The target was a bacterial response regulator, a type of protein that relays signals in two-component systems. Its binding site combined the partly hydrophobic face of a helix near the N-terminus with a neighbouring loop bearing proline and leucine, and was bordered by several glutamates.

Target sequence: MGKGNILLVDDEEIVLVGWREELKSAGYTVRTASNPQKAIDMVREEKPDIVFTDLAMPKMDGVEVCRQIKAIYPDTEVVFVSGHPQEIEVHLMDFVNAGGRDEYLRKPLLENELIEVTEKICRELNRAGRVSDQSRNKPIDQ

Starting sequence of the 94-residue minibinder: GKLVEYYSYFPVLARPPGSTDDDDLRIFNLRFPPFEVDVEGLSDDELYEKLEEKAEEVFEENIHKMIGDLDVVDVSKPQFISVEDRERRLRARQ

Backbone model:
């Protein structure tokens, strides 16, 4: 409920359903997009904390999805999910240069791996927000 | 040859026999029993073709043991990891 807002992007619907149910059962708010343009539209509608995106999608790859998301919300974390080792070697640097995280996930995702990575990133975001919120909201003359 | 053991993972959508209700759908991310492949000399494409062939055999032999009498509604493409690499990744998460 208040644990974080997650967007999952993959062109295989059954994969999205499985990941969504896993994260929802752990208390996250989860949206899914089965194509890149829908993903970008959903980001514009509501800022996600984390986007997990597959690299190899028709029409627009995950690097371009990451670039466009980061142009809308630089603070949204974007995580690359890869089904093939060569994708990692070829594309990880481009993904990081587009503003994505250098920590990536490999398919198949192992037991609890999606939840654990999500929790880690959300903790990092909460620590960053807490420092910022303390500075901005701290009463000065009280 | 060079024998390597692999797991295949299949995301599976299933529901009770005779149900047509989408509210009864269950999602499973199933890891199937491992199988060996001789990988020596194979291109990446040849390896994936062999992995897919073996994974389909293992799927058919095991799916009902794993989900019982549920009806399979849909199956994603299989995903592969070697037994050794899976062990390595699990240890790295400690």
């Amino acid at each position: 409920m208040g644990k974080g807002n997650i967007l999952l992007v993959d062109d295989e619907e059954i994969v999205l359903v499985g990941w969504r149910e896993e994260l929802k059962s752990a208390g996250y708010t989860v949206r899914t997009a089965s194509n890149p343009q829908k993903a970008i539209d959903m980001v514009r509608e509501e800022k996600p904390d984390i986007v997990f995106t597959d690299l190899a999608m028709p029409k627009m790859d995950g690097v371009e999805v990451c670039r466009q998301i980061k142009a809308i919300y630089p603070d949204t974390e974007v995580v690359f999910v890869s089904g093939h080792p060569q994708e990692i070697e070829v594309h990880l640097m481009d993904f990081v240069n587009a503003g994505g995280r250098d920590e990536y996930l490999r398919k198949p995702l192992l037991e609890n791996e999606l939840i654990e990575v999500t929790e880690k990133i959300c903790r990092e975001l909460n620590r960053a927000g807490r420092v910022s919120d303390q500075s901005r909201n701290k009463p000065i003359d009280q | 040859g060079k024998l390597v053991e692999y797991y295949s993972y299949f995301p599976v959508l299933a529901r009770p026999p005779g149900s047509t209700d989408d509210d009864d759908l269950r999602i499973f991310n199933l890891r199937f029993p491992p199988f060996e492949v001789d990988v020596e000399g194979l291109s990446d494409d040849e390896l994936y073709e062999k992995l897919e062939e073996k994974a389909e055999e293992v799927f058919e032999e095991n799916i009902h043991k794993m989900i019982g009498d549920l009806d399979v509604v849909d199956v994603s493409k299989p995903q592969f990891i070697s037994v050794e690499d899976r062990e390595r990744r699990l240890r790295a998460r400690q």

All structures were computed, and the changes in binding came from a model's assessment of each variant's interface, not from measurement.

In the starting complex, the binder's strands lay against the target helix around Ile14 and the target loop at Pro108, while its second helix covered target Leu110. Each variant was made from the template, meaning the best design up to that point.

The first variant carried isoleucine in place of Val12 and phenylalanine in place of Asp74, on the binder's first and fourth strands. Both original residues only grazed target Ile14. In this model, the pair appeared to leave the binder worse at binding the target. Phe74 rested on Ile14 and Ile12 remained marginal, but binder Ile27 lost its packing against target Ile14 and Glu21. The added bulk may have displaced existing contacts, although neither mutation was tested alone.

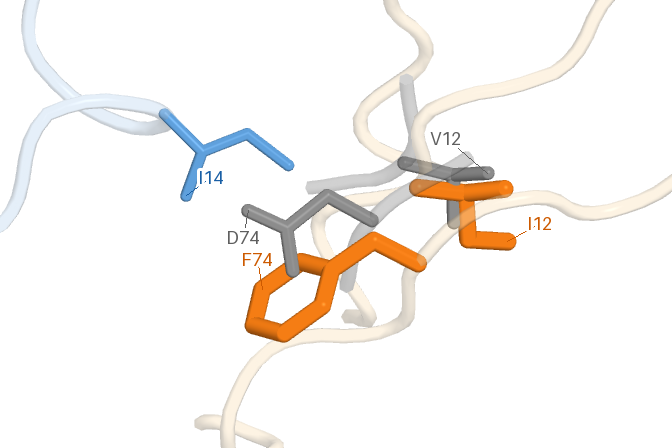
Phenylalanine in place of Asp74 and isoleucine in place of Val12 are shown with target Ile14, with old side chains in gray, new ones in orange and target residues in blue. Dashes in these pictures mark polar contacts in a single prediction; the text goes by what most predictions agree on, which may be fewer bonds.

Next came leucine in place of Asn29, a second-strand residue with no consistent target contact, and histidine in place of Arg89. From the second helix, Arg89 hydrogen-bonded to the backbone of target Arg106 and Pro108, lay against Arg106 and Leu110, and formed a salt bridge with Glu113. Predicted binding after these mutations was weaker. His89 contacted Leu110 and hydrogen-bonded to Glu113, while Leu29 brushed target Pro108 and Leu109. Binder Pro11 and Leu13 came away from target Ile14, which may have contributed, but the effects of the two mutations could not be separated.

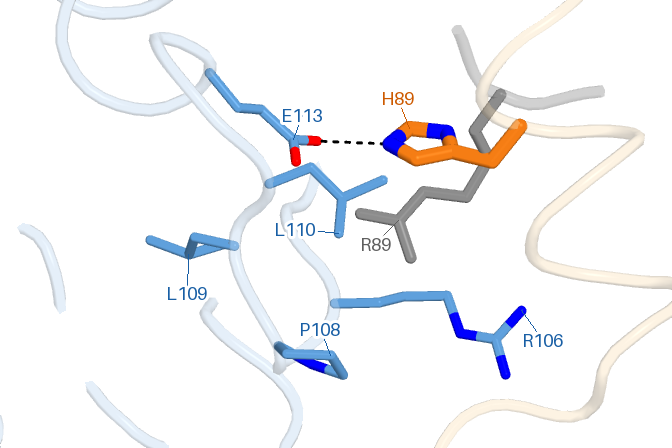
Histidine in place of Arg89 is shown with target Arg106, Pro108, Leu110 and Glu113.

Another variant had isoleucine in place of Leu13, a first-strand residue resting on target Ile14. Predicted affinity went down. Ile13 retained that contact and binder Ser76 joined it, but binder Ile27 no longer reached Ile14. Moving the side-chain branch closer to the backbone possibly disturbed the fit around this target residue.

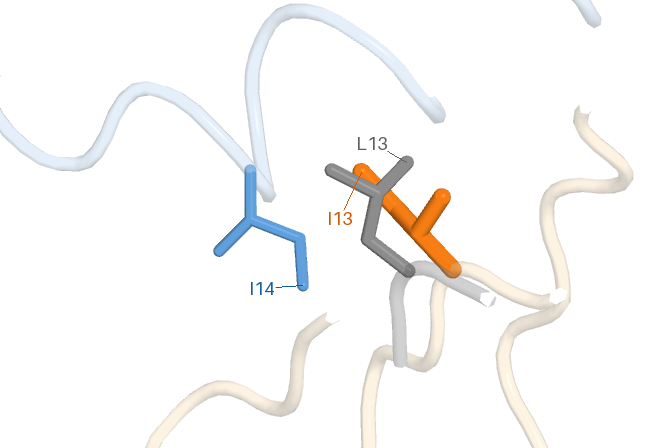
Isoleucine in place of Leu13 is shown with target Ile14.

Leucine was then put in place of Ile27, which extended from the second strand across target Ile14, Val17, Gly18 and Glu21. This binder was predicted to engage the target less tightly than the template did. Leu27 kept only Ile14 and Gly18. Since the two side chains are similar in size and hydrophobicity, isoleucine's shape probably suited the helix surface better.

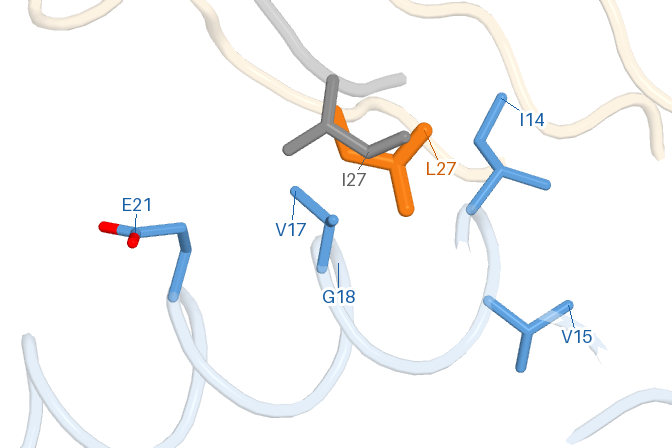
Leucine in place of Ile27 is shown with target Ile14, Val17, Gly18 and Glu21.

On the first strand, lysine was tried in place of Tyr9, which lay against target Pro108. In the model, this mutation appeared to leave the binder much worse at binding. Lys9 still touched Pro108 and added a hydrogen bond to the backbone of target Leu109. However, binder Arg31 lost its salt bridge to target Glu111, and binder Arg86 came off target Leu110. A narrow, flexible chain may have supported this region less well than a flat ring.

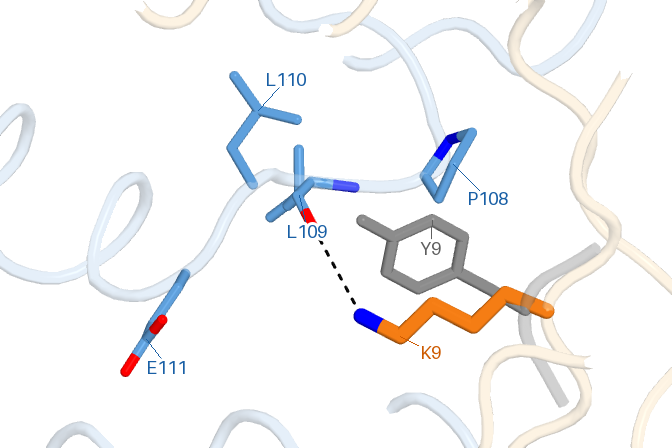
Lysine in place of Tyr9 is shown with the target loop from Pro108 to Glu111.

Isoleucine in place of Tyr9 was combined with phenylalanine in place of Tyr48, on the first helix. These tyrosines contacted target Pro108 and His84, respectively. Computed binding after the two mutations was far weaker. The binder could not be placed reliably on the target, so no new contacts could be assigned and neither mutation could be singled out.

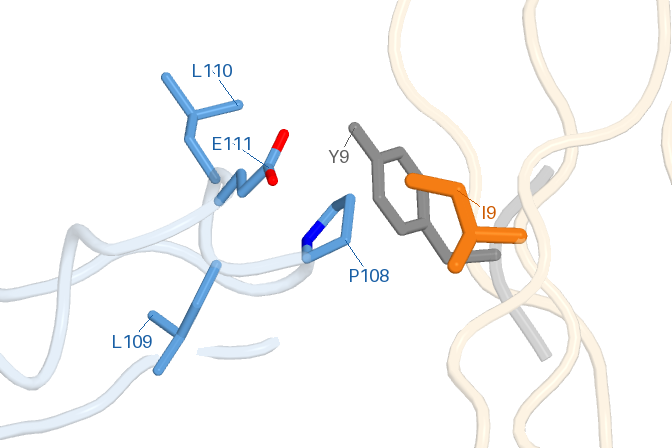
Isoleucine in place of Tyr9 is shown with target Pro108, Leu109, Leu110 and Glu111.

The following variant bore tyrosine in place of Ile81, a fifth-strand residue that also sat against target Pro108. Predicted affinity fell sharply. The model again gave no dependable arrangement of the complex. A large ring may not have fitted where isoleucine met the proline, but there were no contacts to confirm this.

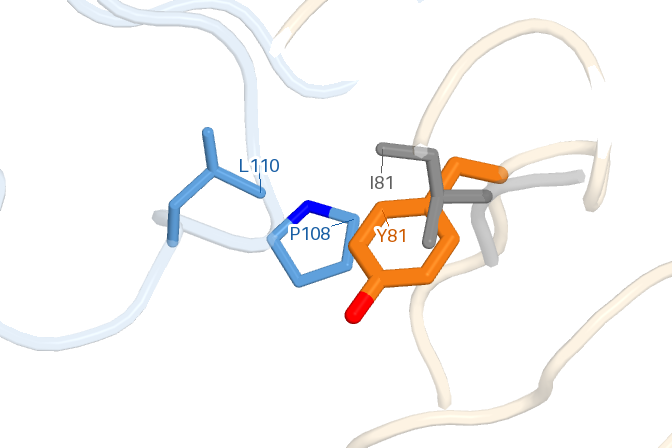
Tyrosine in place of Ile81 is shown with target Pro108 and Leu110.

Threonine in place of Tyr9, the neighbour of target Pro108, was paired with aspartate in place of binder Gly18, a loop residue without a regular target partner. This binder was expected to engage the target far less tightly than the template did. Thr9 still met Pro108 and Asp18 found no lasting contact, while binder Arg31 and Arg86 both lost their salt bridges to target Glu111. Threonine was perhaps too small to stand in for the ring, although an effect of Asp18 could not be excluded.

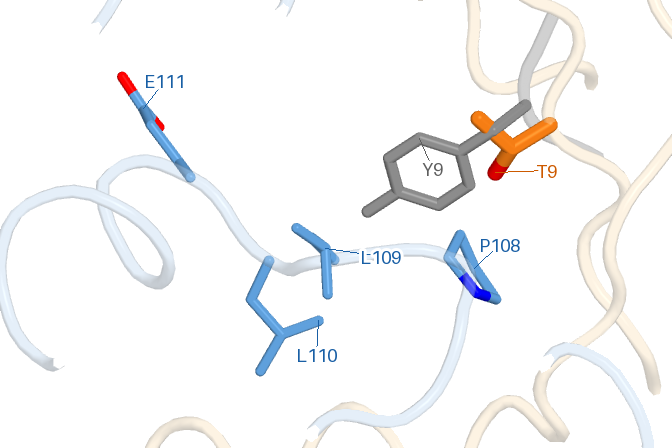
Threonine in place of Tyr9 is shown with the target loop from Pro108 to Glu111.

Leucine was next placed at position 89, where the binder's arginine bonded to the target loop backbone and Glu113. In this model, the mutation appeared to leave the binder no better or worse at binding, and the starting design remained the template. Leu89 lay against target Arg106 and Leu110 with none of the former polar bonds. Their loss may have been offset by removing a positive charge from beside Arg106, or by new packing elsewhere.

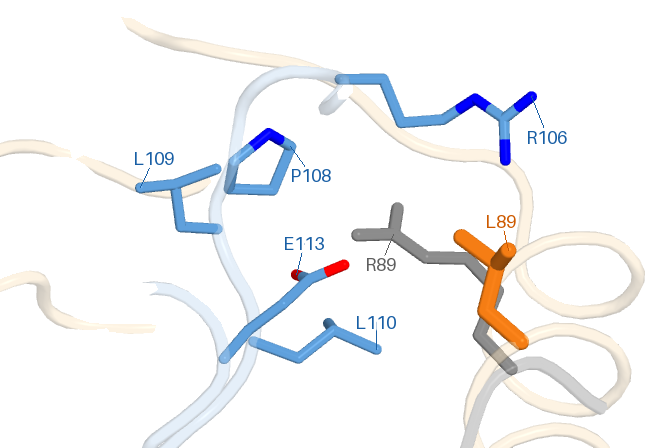
Leucine in place of Arg89 is shown with target Arg106, Pro108, Leu110 and Glu113.

Near the end of the second helix, isoleucine was put in place of Arg93. That arginine hydrogen-bonded to the backbone of target Glu111, leaned on Glu113 and formed a salt bridge with Glu116. Modelled binding after the mutation was stronger, and this variant became the template. Ile93 kept only the packing against Glu113, and the salt bridges from binder Arg31 and Arg86 to Glu111 were lost. Elsewhere, binder Asp74 and Ser76 settled onto target Ile14, and binder Lys77 onto target Glu12. The shorter, uncharged side chain may have let the binder sit closer on that side of the site.

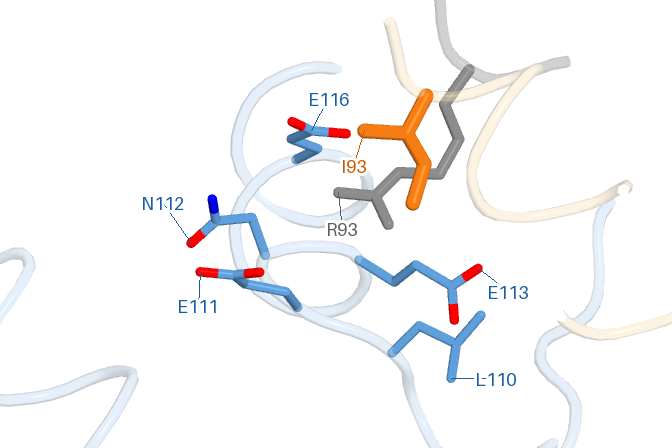
Isoleucine in place of Arg93 is shown with target Glu111, Glu113 and Glu116.

This template then received phenylalanine in place of Pro11 and glutamate in place of Asp74. Pro11, on the first strand, touched target Ile14 and Val15, and Asp74 touched Ile14. Predicted affinity rose greatly, and both mutations joined Ile93 in the template. Phe11 spread across target Ile14, Val15, Gly18 and Trp19, while Glu74 stayed on Ile14. Binder Ile27 regained target Glu21, binder Arg31 recovered its salt bridge, and binder Lys77 exchanged a salt bridge with target Glu12 for a backbone hydrogen bond. Glycine leaves a hollow on a helix surface, and the ring plausibly filled the one at Gly18, although Glu74 may have shared in the gain.

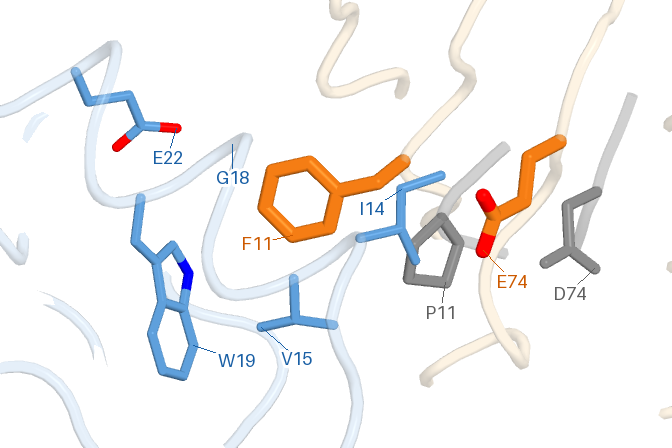
Phenylalanine in place of Pro11 and glutamate in place of Asp74 are shown with target Ile14, Val15, Gly18 and Trp19.

Histidine was tried in place of Phe80, a fifth-strand residue that only skimmed target Lys107 and Pro108. This binder was predicted to engage the target about as tightly as the template did, and the mutation was not retained. His80 was equally peripheral, suggesting that this side chain contributed little to the interface.

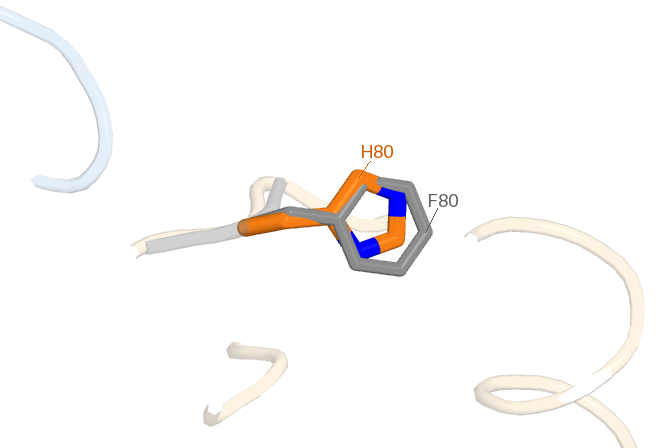
Histidine in place of Phe80 is shown with no target residue near enough to be drawn.

A further variant had aspartate in place of Arg89, which still bonded to the target loop backbone and Glu113 while lying close to target Arg106. In the model, this charge reversal appeared to leave binding essentially unchanged, and the template kept its arginine. Asp89 gave up the former contacts and made a salt bridge with Arg106. With opposite target charges nearby, the position could apparently trade one partner for the other.

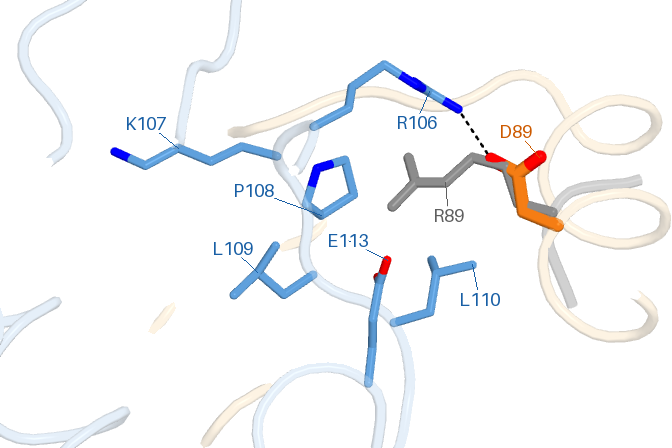
Aspartate in place of Arg89 is shown with target Arg106, Pro108, Leu110 and Glu113.

Arginine was then put in place of Phe11, which covered target Ile14, Val15, Gly18 and Trp19. Predicted binding after this mutation was much weaker. Arg11 kept Ile14 and Gly18 and formed a salt bridge with target Glu22, but lost Val15 and Trp19. The ion pair apparently could not replace the hydrophobic coverage. Because Glu74 was unchanged, this variant isolated the importance of phenylalanine relative to arginine.

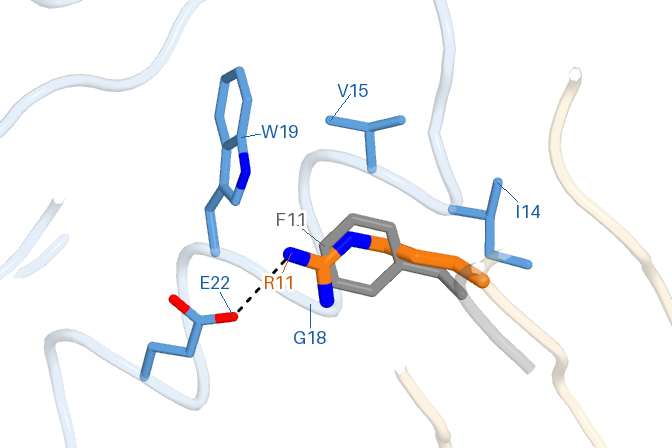
Arginine in place of Phe11 is shown with target Ile14, Val15, Gly18, Trp19 and Glu22.

Tyrosine in place of Ser76 was combined with tryptophan in place of Arg89. Ser76, in a binder loop, lightly touched target Glu12, Ile14 and Val15, whereas Arg89 contacted target Arg106, Pro108, Leu110 and Glu113. Predicted affinity dropped steeply. No trustworthy placement of the binder emerged, so the contacts offered no explanation. Either large ring, or both, might have crowded the interface.

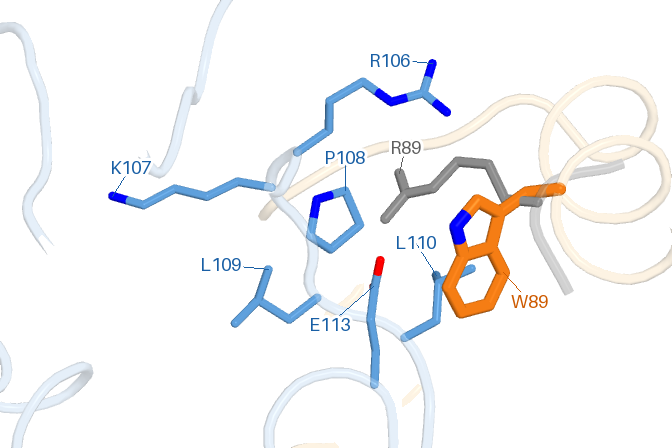
Tryptophan in place of Arg89 is shown with target Arg106 to Leu110 and Glu113, with the variant superimposed on the template's pose.

Arginine was introduced in place of Tyr9, which in this template lay against target Pro108 and Leu110 and hydrogen-bonded to Glu111. The binder bearing it was computed to engage the target about as tightly as the template did, and tyrosine was kept. Arg9 rested on Pro108 and formed a salt bridge with Glu111, while binder Arg86 and Ile93 lost their packing on target Leu110 and Glu113, respectively. Arginine's long reach and flat, polar end may have mimicked tyrosine better than lysine, isoleucine or threonine did, although those were tested on an earlier template.

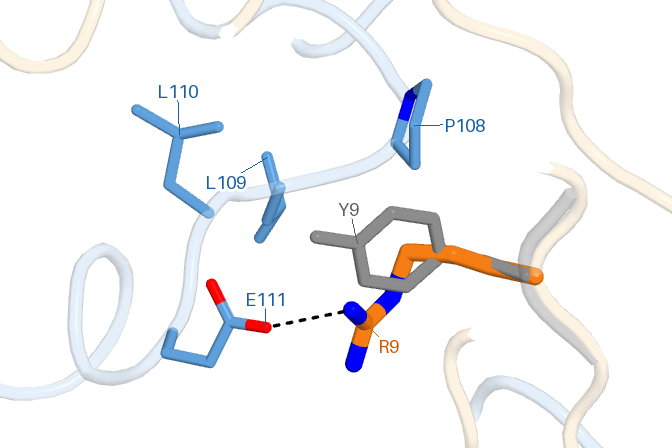
Arginine in place of Tyr9 is shown with target Pro108, Leu109, Leu110 and Glu111.

On the first helix, threonine was put in place of Asp44, which hydrogen-bonded to target Gln86. In this model, the mutation appeared to make the binder neither better nor worse at binding, and it was not carried forward. Thr44 scarcely reached Gln86. The original hydrogen bond was probably worth little, as is common where water can compete.

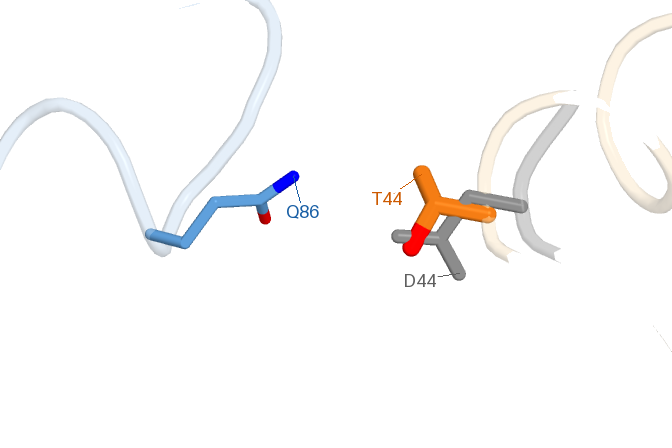
Threonine in place of Asp44 is shown with target Gln86.

The best design overall carried phenylalanine in place of Pro11, glutamate in place of Asp74 and isoleucine in place of Arg93. Its interface was modelled with confidence, and it was predicted to bind far better than the starting design.

Final binder sequence: GKLVEYYSYFFVLARPPGSTDDDDLRIFNLRFPPFEVDVEGLSDDELYEKLEEKAEEVFEENIHKMIGDLDVVEVSKPQFISVEDRERRLRAIQ

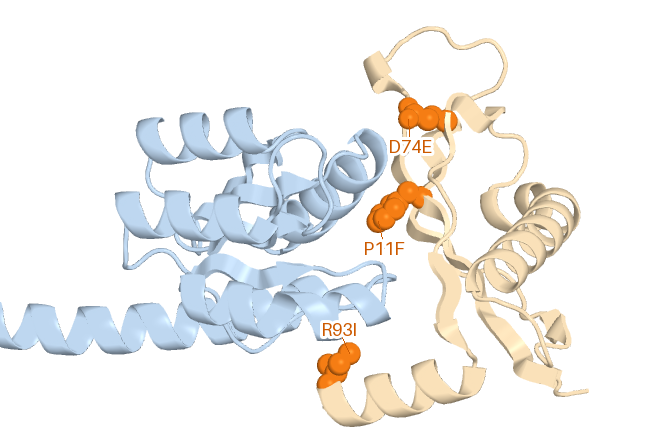
The whole final complex is shown with the target in pale blue, the binder in pale orange and the side chains that differ from the start as orange spheres.

Taken together, the predictions favored a binder that closely covered two hydrophobic patches on the target. On the helix from Ile14 to Trp19, they favored phenylalanine at binder position 11, lying over target Gly18, together with isoleucine at 27 and leucine at 13. Glutamate at 74 accompanied the largest gain but was never tested alone. At target Pro108 and Leu110, they favored isoleucine at binder position 81 and a long side chain with a flat group at 9, either tyrosine or arginine, able to reach target Glu111. Binder Arg86 and Leu90 also covered Leu110 but were not varied. At binder position 93, isoleucine was preferred to arginine despite making fewer polar bonds.

There was more latitude at binder positions 44 and 80, and position 89 accepted arginine, leucine or aspartate. The predictions argued against arginine at 11, lysine at 9, tyrosine at 81, and interchanging leucine and isoleucine at 13 or 27. With less certainty, because these mutations came in pairs, they also argued against short branched residues at 9, leucine at 29 and aromatic rings at 74, 76 or 89. At positions 9 and 11, a new hydrogen bond or salt bridge did not improve on an aromatic side chain that already fitted the modelled surface.